# Fitting an antibody to the charged helices and loop of an HxlR-type domain

A surface crowded with charges is a difficult place to bind, because each charged group that a binder covers gives up water and needs a partner in return. This site, on an HTH hxlR-type domain-containing protein from Actinomycetes, mixed acidic and basic helical residues with small nonpolar ones and a short loop. The binder was an antibody Fv. All structures and changes in binding described here came from computation, not from measurement.

Target sequence: MSQDSGPTNLGGPRVCPIADALTVVGERWSLLVLRELDFGVHRFSDIQVNTGAPRETLALRLKRLEDAGLIERRQYSARPPRAEYHLTESGRDIAPVLAALRRWGERHVAPVG

Starting antibody: VH: QVQLQESGPGLVAPSQSLSITCTVSGFSLTEYSVNWVRQPPGKGLEWLGMIWVGGNTNYNSALKSRLSISKDNSKSQVFLKMNSLHTDDTARYYCARDISVGMDYWGQGTTLTVSS VL: DIVLTQSPASLSASVGETVTITCRASGNVRKWLAWYQQKQGKSPQLLVYYADILEDGVPSRFSGSGSGTQYSLKINSLQPDDFGSYYCQHNYNYPATFGGGTKLEIK

Computed backbone of the complex, before any changes:
Amino acid sequence: MSQDSGPTNLGGPRVCPIADALTVVGERWSLLVLRELDFGVHRFSDIQVNTGAPRETLALRLKRLEDAGLIERRQYSARPPRAEYHLTESGRDIAPVLAALRRWGERHVAPVG
Amino acid sequence: QVQLQESGPGLVAPSQSLSITCTVSGFSLTEYSVNWVRQPPGKGLEWLGMIWVGGNTNYNSALKSRLSISKDNSKSQVFLKMNSLHTDDTARYYCARDISVGMDYWGQGTTLTVSS
Amino acid sequence: DIVLTQSPASLSASVGETVTITCRASGNVRKWLAWYQQKQGKSPQLLVYYADILEDGVPSRFSGSGSGTQYSLKINSLQPDDFGSYYCQHNYNYPATFGGGTKLEIK
Repeated sequence: MSQDSGPTNLGGPRVCPIADALTVVGERWSLLVLRELDFGVHRFSDIQVNTGAPRETLALRLKRLEDAGLIERRQYSARPPRAEYHLTESGRDIAPVLAALRRWGERHVAPVG
Repeated sequence: QVQLQESGPGLVAPSQSLSITCTVSGFSLTEYSVNWVRQPPGKGLEWLGMIWVGGNTNYNSALKSRLSISKDNSKSQVFLKMNSLHTDDTARYYCARDISVGMDYWGQGTTLTVSS
Repeated sequence: DIVLTQSPASLSASVGETVTITCRASGNVRKWLAWYQQKQGKSPQLLVYYADILEDGVPSRFSGSGSGTQYSLKINSLQPDDFGSYYCQHNYNYPATFGGGTKLEIK
């Protein structure tokens, strides 16, 4: 049997738009960060409390989401320096995905007390 | 079962203040934002404002000097207050659960009549 | 504030017909537009969100479309249960606003 394969990664995982999206939003905490911004929660410490992410991990997730153009950092105080995070227009377009995930979870996953 | 239920005074005199309570069940106010919407008799829907999960608020531009929305997460209650009532404020008042892309569950609404 | 203009304000149609209701925004709302149905004496119900995604439980004869400033709700094969009022609503920015409504009467 030939090992000839198409123009994708030979012998590697399937390439598709879902896989591409997951390189941006598929790391632990990333969708929960986006959820918090969608909720109107913008400060680092509030996002941390609501997601439970370790501080250093949250900083990495915020940086990666910002580099991908889904969120932006806005400084609202110079002394001391303080910043908020907000969804860009592109980032806000995750909302239908979050709505679908919430509905799937409500239907298929039992609530944890 | 997701439910929202509005309760209010029914009849109020002009210049007085309105307070309506939205009591929710089947979901948490720590996970969903809530909108307020009103509908005068025979008229269309008018968005009044919302309170975000995080506690921030946004208001209808024409009414914002008279509106205040707050909530108590532990009591599962959202509060709408409106000052300086006019007869034009006569309407059915709804609270509705926000899912970011729309309002998926609505209360039955409560009628406010502003009359002498 | 973004103003939504619905047309027509009212219409009558027969069972089995197809109707289209339009919603024009005074500024780009980037598909942040929802459609609601309100039957007489009842609370509004979400039909469509993000311009073209059907809410769970809504019959497939309903469809939404549009982008930018122009949006439509189409109802194929009208049923007697479809009479009532229809509203578009945006939350692209705040304040959110509703269109003026369209009353659909079945002949």

Numbering runs sequentially along each chain. Antibody residues are labelled heavy-chain or light-chain, and all others belong to the target. Each variant was built on, and compared with, the working design, meaning the best one so far.

## The helical face around R92 and R103

The variant with light-chain W to M at position 32 and Y to Q at position 49 was predicted to bind far worse. Light-chain W32 had rested against R92 and A95, while light-chain Y49 only grazed R103. The variant yielded no reliable bound structure, so the cost of removing either ring could not be separated out.

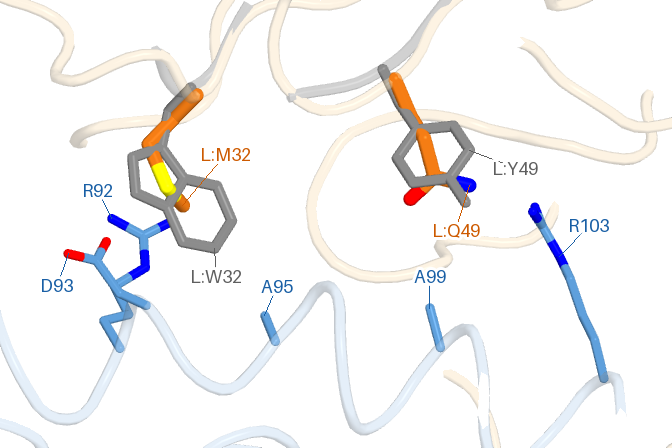
Light-chain W to M at 32 and Y to Q at 49, overlaid on the earlier pose near R92, A95 and R103, with old side chains gray, new ones orange and target residues blue. Throughout, dashed lines are the polar contacts of just the one model drawn; only those that persist from model to model count as bonds in the text.

What heavy-chain I to E at position 99 and light-chain W to Q at position 32 produced was weaker predicted binding. The glutamate packed on R102 and formed a salt bridge with R103, which the isoleucine had hardly reached. The glutamine hydrogen-bonded to R92 but gave up the ring's packing, and light-chain R30 lost its salt bridge to E89. The new contacts apparently did not repay those losses.

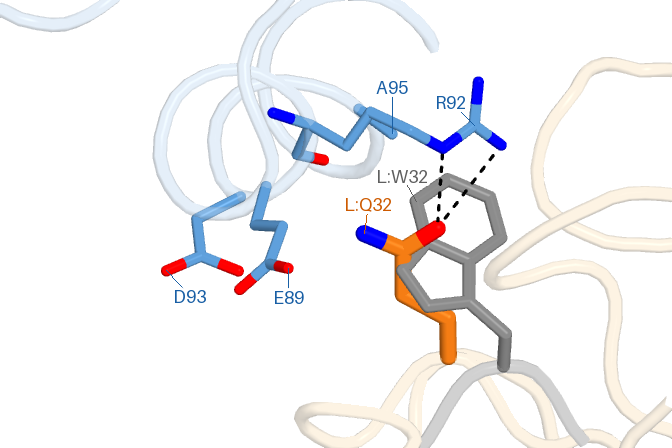
Light-chain W to Q at 32, with E89, R92, D93 and A95.

## The F39 loop and the charged positions across the site

The computed call for heavy-chain G to L at position 54 with light-chain E to Q at position 55 was a large loss. The glycine had lain at the edge of F39 and V41, and the glutamate had formed a salt bridge with R103. No dependable pose emerged. Crowding at the loop and loss of the charge pair were both plausible causes.

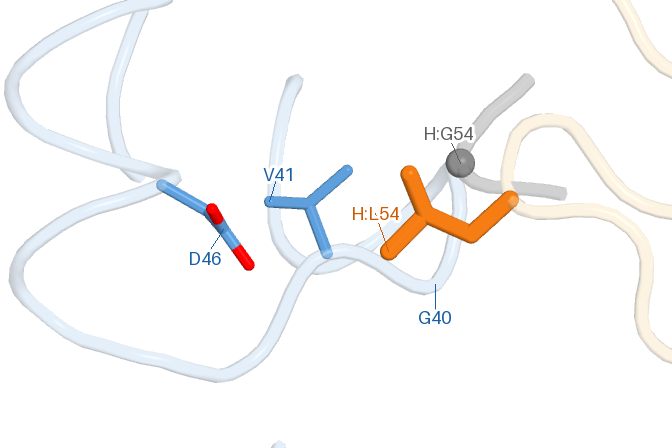
Heavy-chain G to L at 54, with G40, V41 and D46.

Engineered into the working design, heavy-chain Y to H at position 32 and S to N at position 100 loosened predicted binding. The asparagine kept the serine's hydrogen bond to D38 and added some packing. The histidine still lay against R102 but lacked the tyrosine's hydrogen bonds to R102 and E106, perhaps because it was too short to reach.

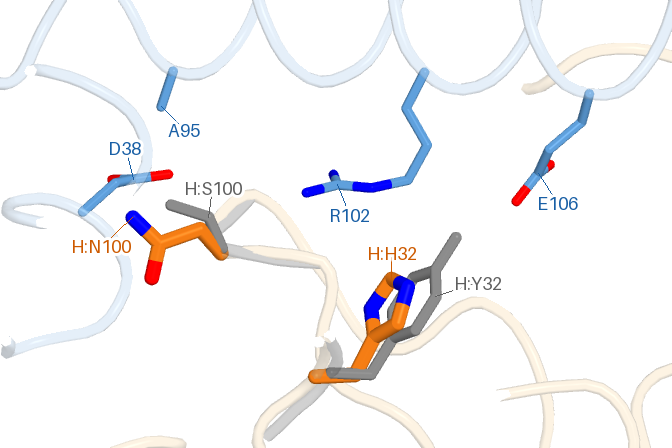
Heavy-chain S to N at 100 and Y to H at 32, with D38, A95, R102 and E106.

The variant with light-chain R to T at position 30 was expected to bind less well. The arginine had formed salt bridges with E89 and D93, packed on E89 and hydrogen-bonded to its backbone. Threonine merely brushed E89. As a lone mutation, this suggested that the acidic pair favored a long, positively charged partner.

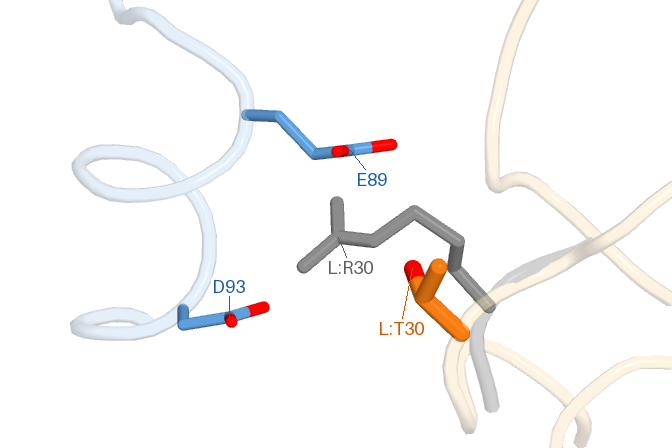
Light-chain R to T at 30, with E89 and D93.

Heavy-chain S to Q at position 33 produced tighter binding in the model. The serine had made no lasting contact, whereas the longer glutamine hydrogen-bonded to the backbone of D38. Heavy-chain V53 also gained a backbone-to-backbone hydrogen bond with F39, so the glutamine may have helped seat the two loops together. This variant became the working design.

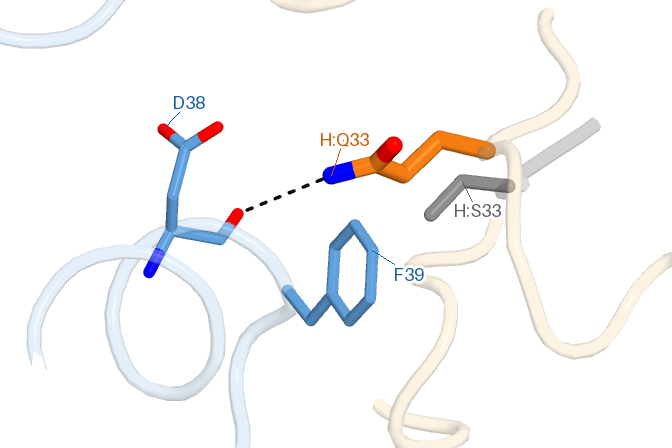
Heavy-chain S to Q at 33, with D38 and F39.

## The A95 patch and the polar contacts around it

The prediction for heavy-chain V to L at position 101 with light-chain Y to F at position 92 was a loss. Leucine packed on A95 and P96, as valine had. Phenylalanine kept the packing on E89 and the backbone hydrogen bond to R92, but had no hydroxyl to offer E89. That missing bond was the visible difference, although the leucine might also have fitted less well.

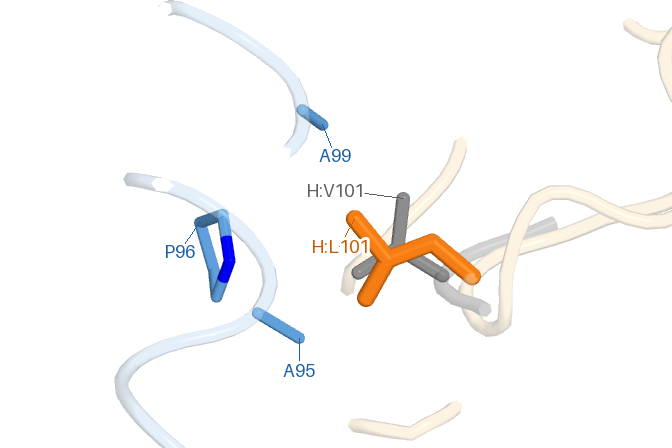
Heavy-chain V to L at 101, with A95, P96 and A99.

Introduced together, heavy-chain S to G at position 100 and light-chain Y to I at position 92 greatly weakened predicted binding. The serine had hydrogen-bonded to D38 and the tyrosine to E89, so both mutations removed a hydroxyl that had served an acidic residue. Without a trustworthy pose, their separate effects remained unknown.

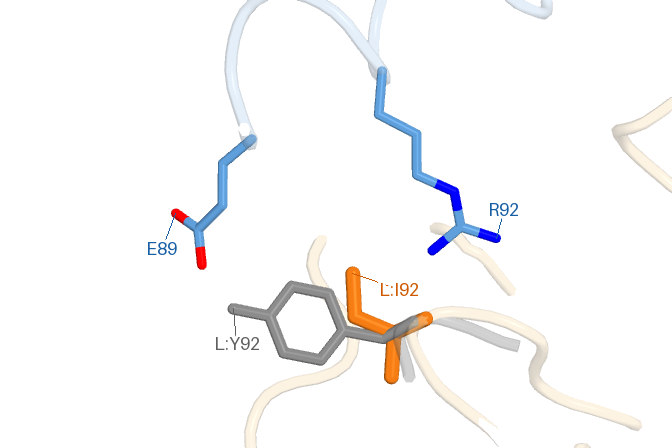
Light-chain Y to I at 92, with E89 and R92.

The variant with heavy-chain Y to K at position 32 and N to I at position 56 was modelled as binding much worse. The tyrosine had packed on R102 and hydrogen-bonded to E106, while the asparagine sat loosely by G40 and H42. Lysine might have suited E106, but would have brought a like charge toward R102. That remained conjecture, since the complex could not be modelled with confidence.

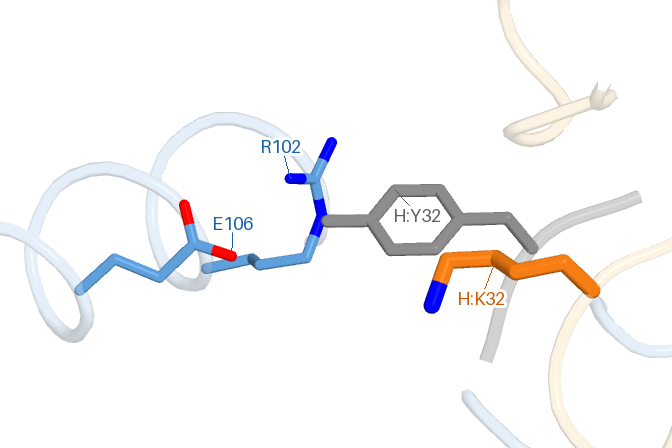
Heavy-chain Y to K at 32, with R102 and E106.

## The backbone from D38 to V41

What heavy-chain Q to E at position 33 and G to A at position 54 produced was far weaker predicted binding, with no credible pose. The glutamine had bonded to the backbone of D38, and the glycine to that of F39. Glutamate lacks the amide's hydrogen-bond donor and would add negative charge near D38, while even alanine might have disturbed the loop contact.

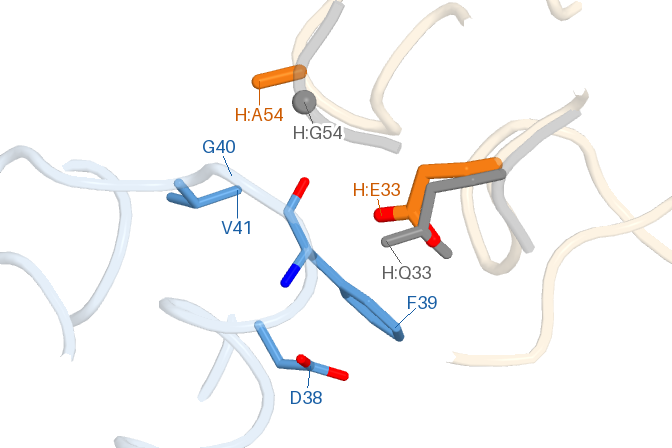
Heavy-chain G to A at 54 and Q to E at 33, overlaid on the earlier pose with D38, F39, G40 and V41.

The computed call for heavy-chain G to L at position 54 with light-chain R to Y at position 30 was a steep loss. No reliable structure showed what became of the glycine's backbone bond to F39. Tyrosine, being uncharged, could not have replaced the arginine's salt bridges with E89 and D93, so either mutation might have been responsible.

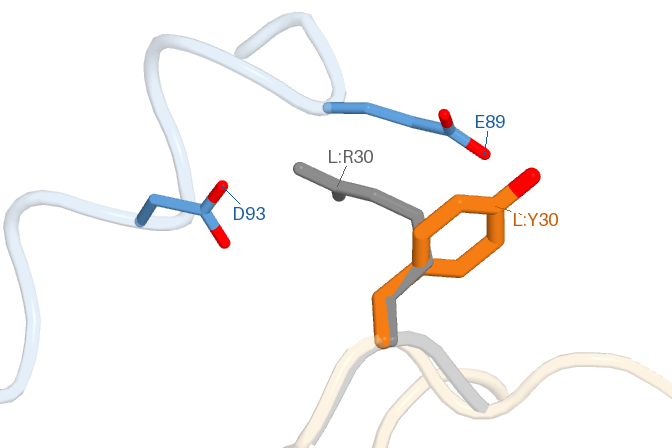
Light-chain R to Y at 30, overlaid on the earlier pose with E89 and D93.

Placed alone in the working design, heavy-chain G to R at position 54 sharply loosened predicted binding. The arginine packed on G40 and V41 but came close to the like-charged R43. Heavy-chain positions 53 and 54 both lost their backbone bonds to F39, and light-chain W32 lost a hydrogen bond to D93. Repulsion could not explain the leucine and alanine variants, which carried other mutations too. A reading that fitted them all was that this close backbone pairing needed glycine's small size or flexibility.

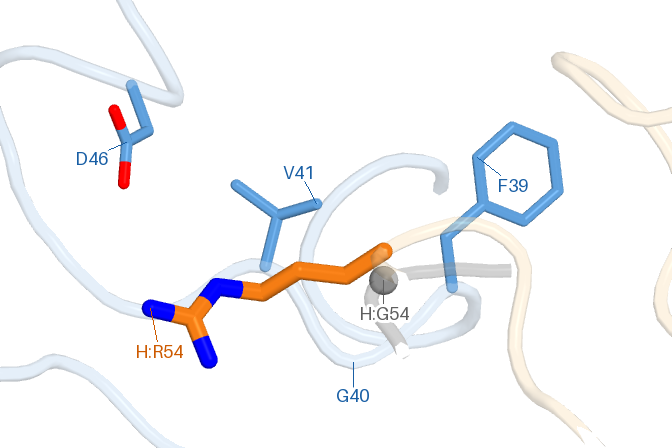
Heavy-chain G to R at 54, with F39, G40, V41 and D46.

## The helix from E89 to R103

The variant with heavy-chain M to L at position 103 and light-chain W to F at position 32 was predicted to bind better. Neither side chain at heavy-chain position 103 made steady contact with the target. Phenylalanine preserved the packing on R92 and A95 but dropped the tryptophan's hydrogen bond to D93, so the contacts did not explain the gain. Given the methionine and glutamine variants, an aromatic ring seemed to suit light-chain position 32. Both mutations were carried forward.

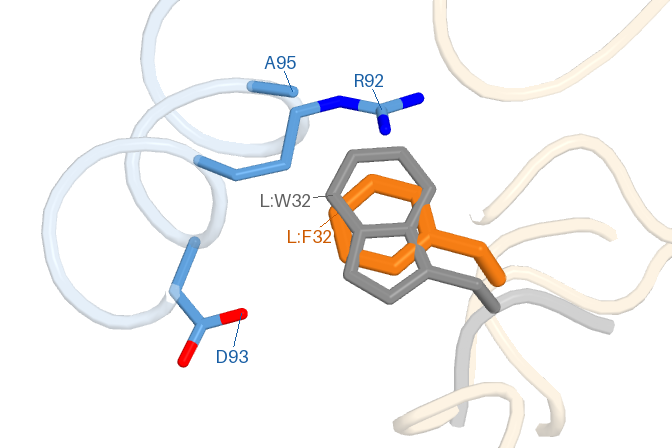
Light-chain W to F at 32, with R92, D93 and A95.

Heavy-chain I to F at position 99, together with light-chain D to S at position 52, produced tighter computed binding. The phenylalanine packed on A99 and R103, which isoleucine had only skimmed, while light-chain position 52 made no steady contact before or after. A ring can cover a small alanine and lie along an arginine, making it the likelier contributor, although it was never tested alone. Both mutations entered the working design.

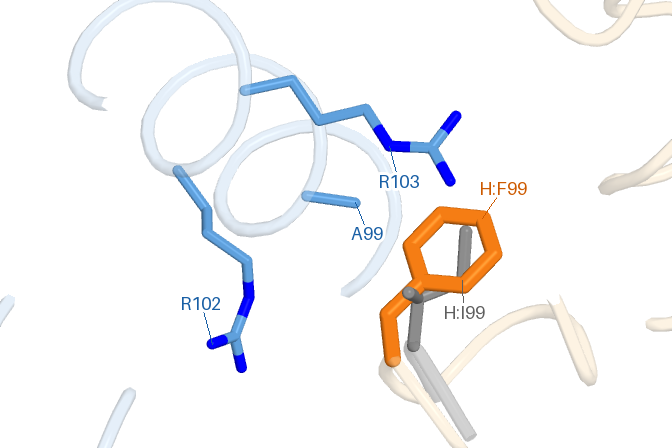
Heavy-chain I to F at 99, with A99, R102 and R103.

The prediction for heavy-chain V to I at position 101 with light-chain Y to M at position 92 was essentially no change. Isoleucine extended the packing from A95 and P96 to A99. Methionine made a backbone hydrogen bond to R92 but lost the tyrosine's contacts with E89, and light-chain F32 no longer packed on A95. Gains and losses may have cancelled, and the working design stayed as it was.

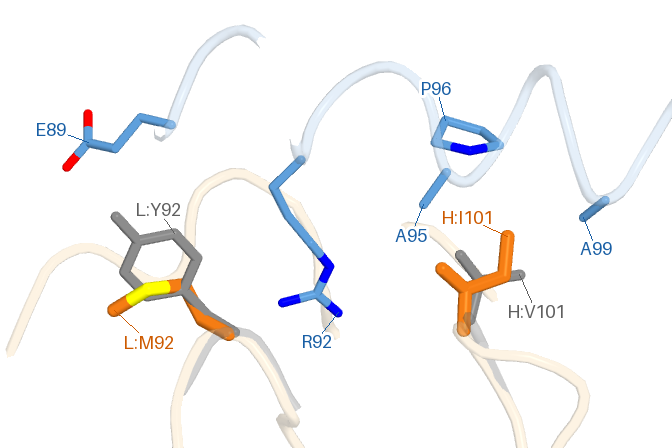
Heavy-chain V to I at 101 and light-chain Y to M at 92, with E89, R92, A95, P96 and A99.

Engineered into the working design, heavy-chain E to I at position 31 and light-chain K to N at position 31 left predicted binding about the same. The heavy-chain residue bonded to R102 through its backbone, which isoleucine could do equally well. The light-chain residue made no lasting contact in either form. Neither mutation was kept.

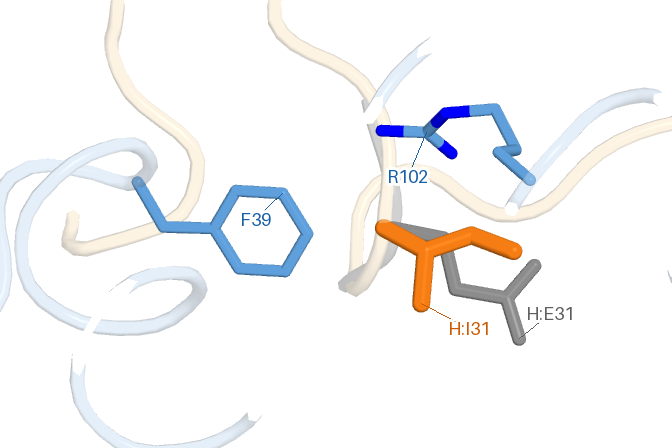
Heavy-chain E to I at 31, with F39 and R102.

## What the site asked of a binder

The best design overall carried heavy-chain Q33, F99 and L103 with light-chain F32 and S52. It had a confidently modelled interface and was predicted to bind far better than the starting antibody.

Final antibody: VH: QVQLQESGPGLVAPSQSLSITCTVSGFSLTEYQVNWVRQPPGKGLEWLGMIWVGGNTNYNSALKSRLSISKDNSKSQVFLKMNSLHTDDTARYYCARDFSVGLDYWGQGTTLTVSS VL: DIVLTQSPASLSASVGETVTITCRASGNVRKFLAWYQQKQGKSPQLLVYYASILEDGVPSRFSGSGSGTQYSLKINSLQPDDFGSYYCQHNYNYPATFGGGTKLEIK

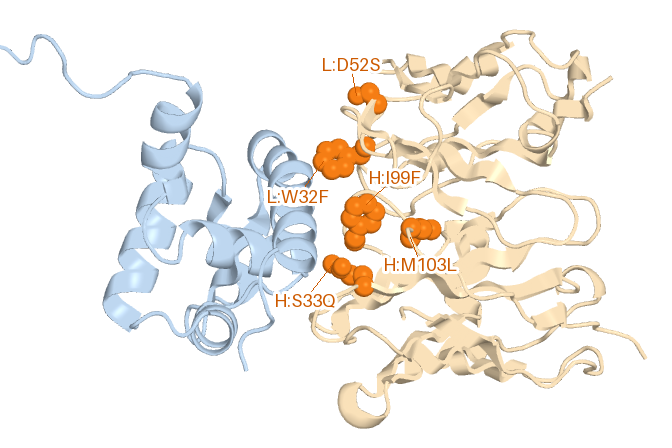
The final complex, with the target pale blue, the binder pale orange and side chains that differ from the start as orange spheres.

At the target's loop, the predictions favored close backbone pairing, with glycine at heavy-chain position 54 beside F39 and a neutral glutamine at heavy-chain position 33 reaching the backbone of D38. Along the helix, they favored rings at light-chain position 32 and heavy-chain position 99, with valine or perhaps isoleucine at heavy-chain position 101, covering the surface from R92 to R103.

The surrounding charges were best served by light-chain R30 at the acidic E89 and D93, and by light-chain E55 and D56 and heavy-chain D104 at the basic R103 and R107, though these acids were never changed alone. Hydroxyls on heavy-chain Y32, heavy-chain S100 and light-chain Y92 met E106, D38 and E89 respectively.

The clearest things to avoid, according to the predictions, were replacing heavy-chain G54 and giving up the long positive side chain at light-chain position 30. With less certainty, because the mutations came in pairs, they also argued against trading the ring at position 32 of either chain for a flexible or smaller polar side chain.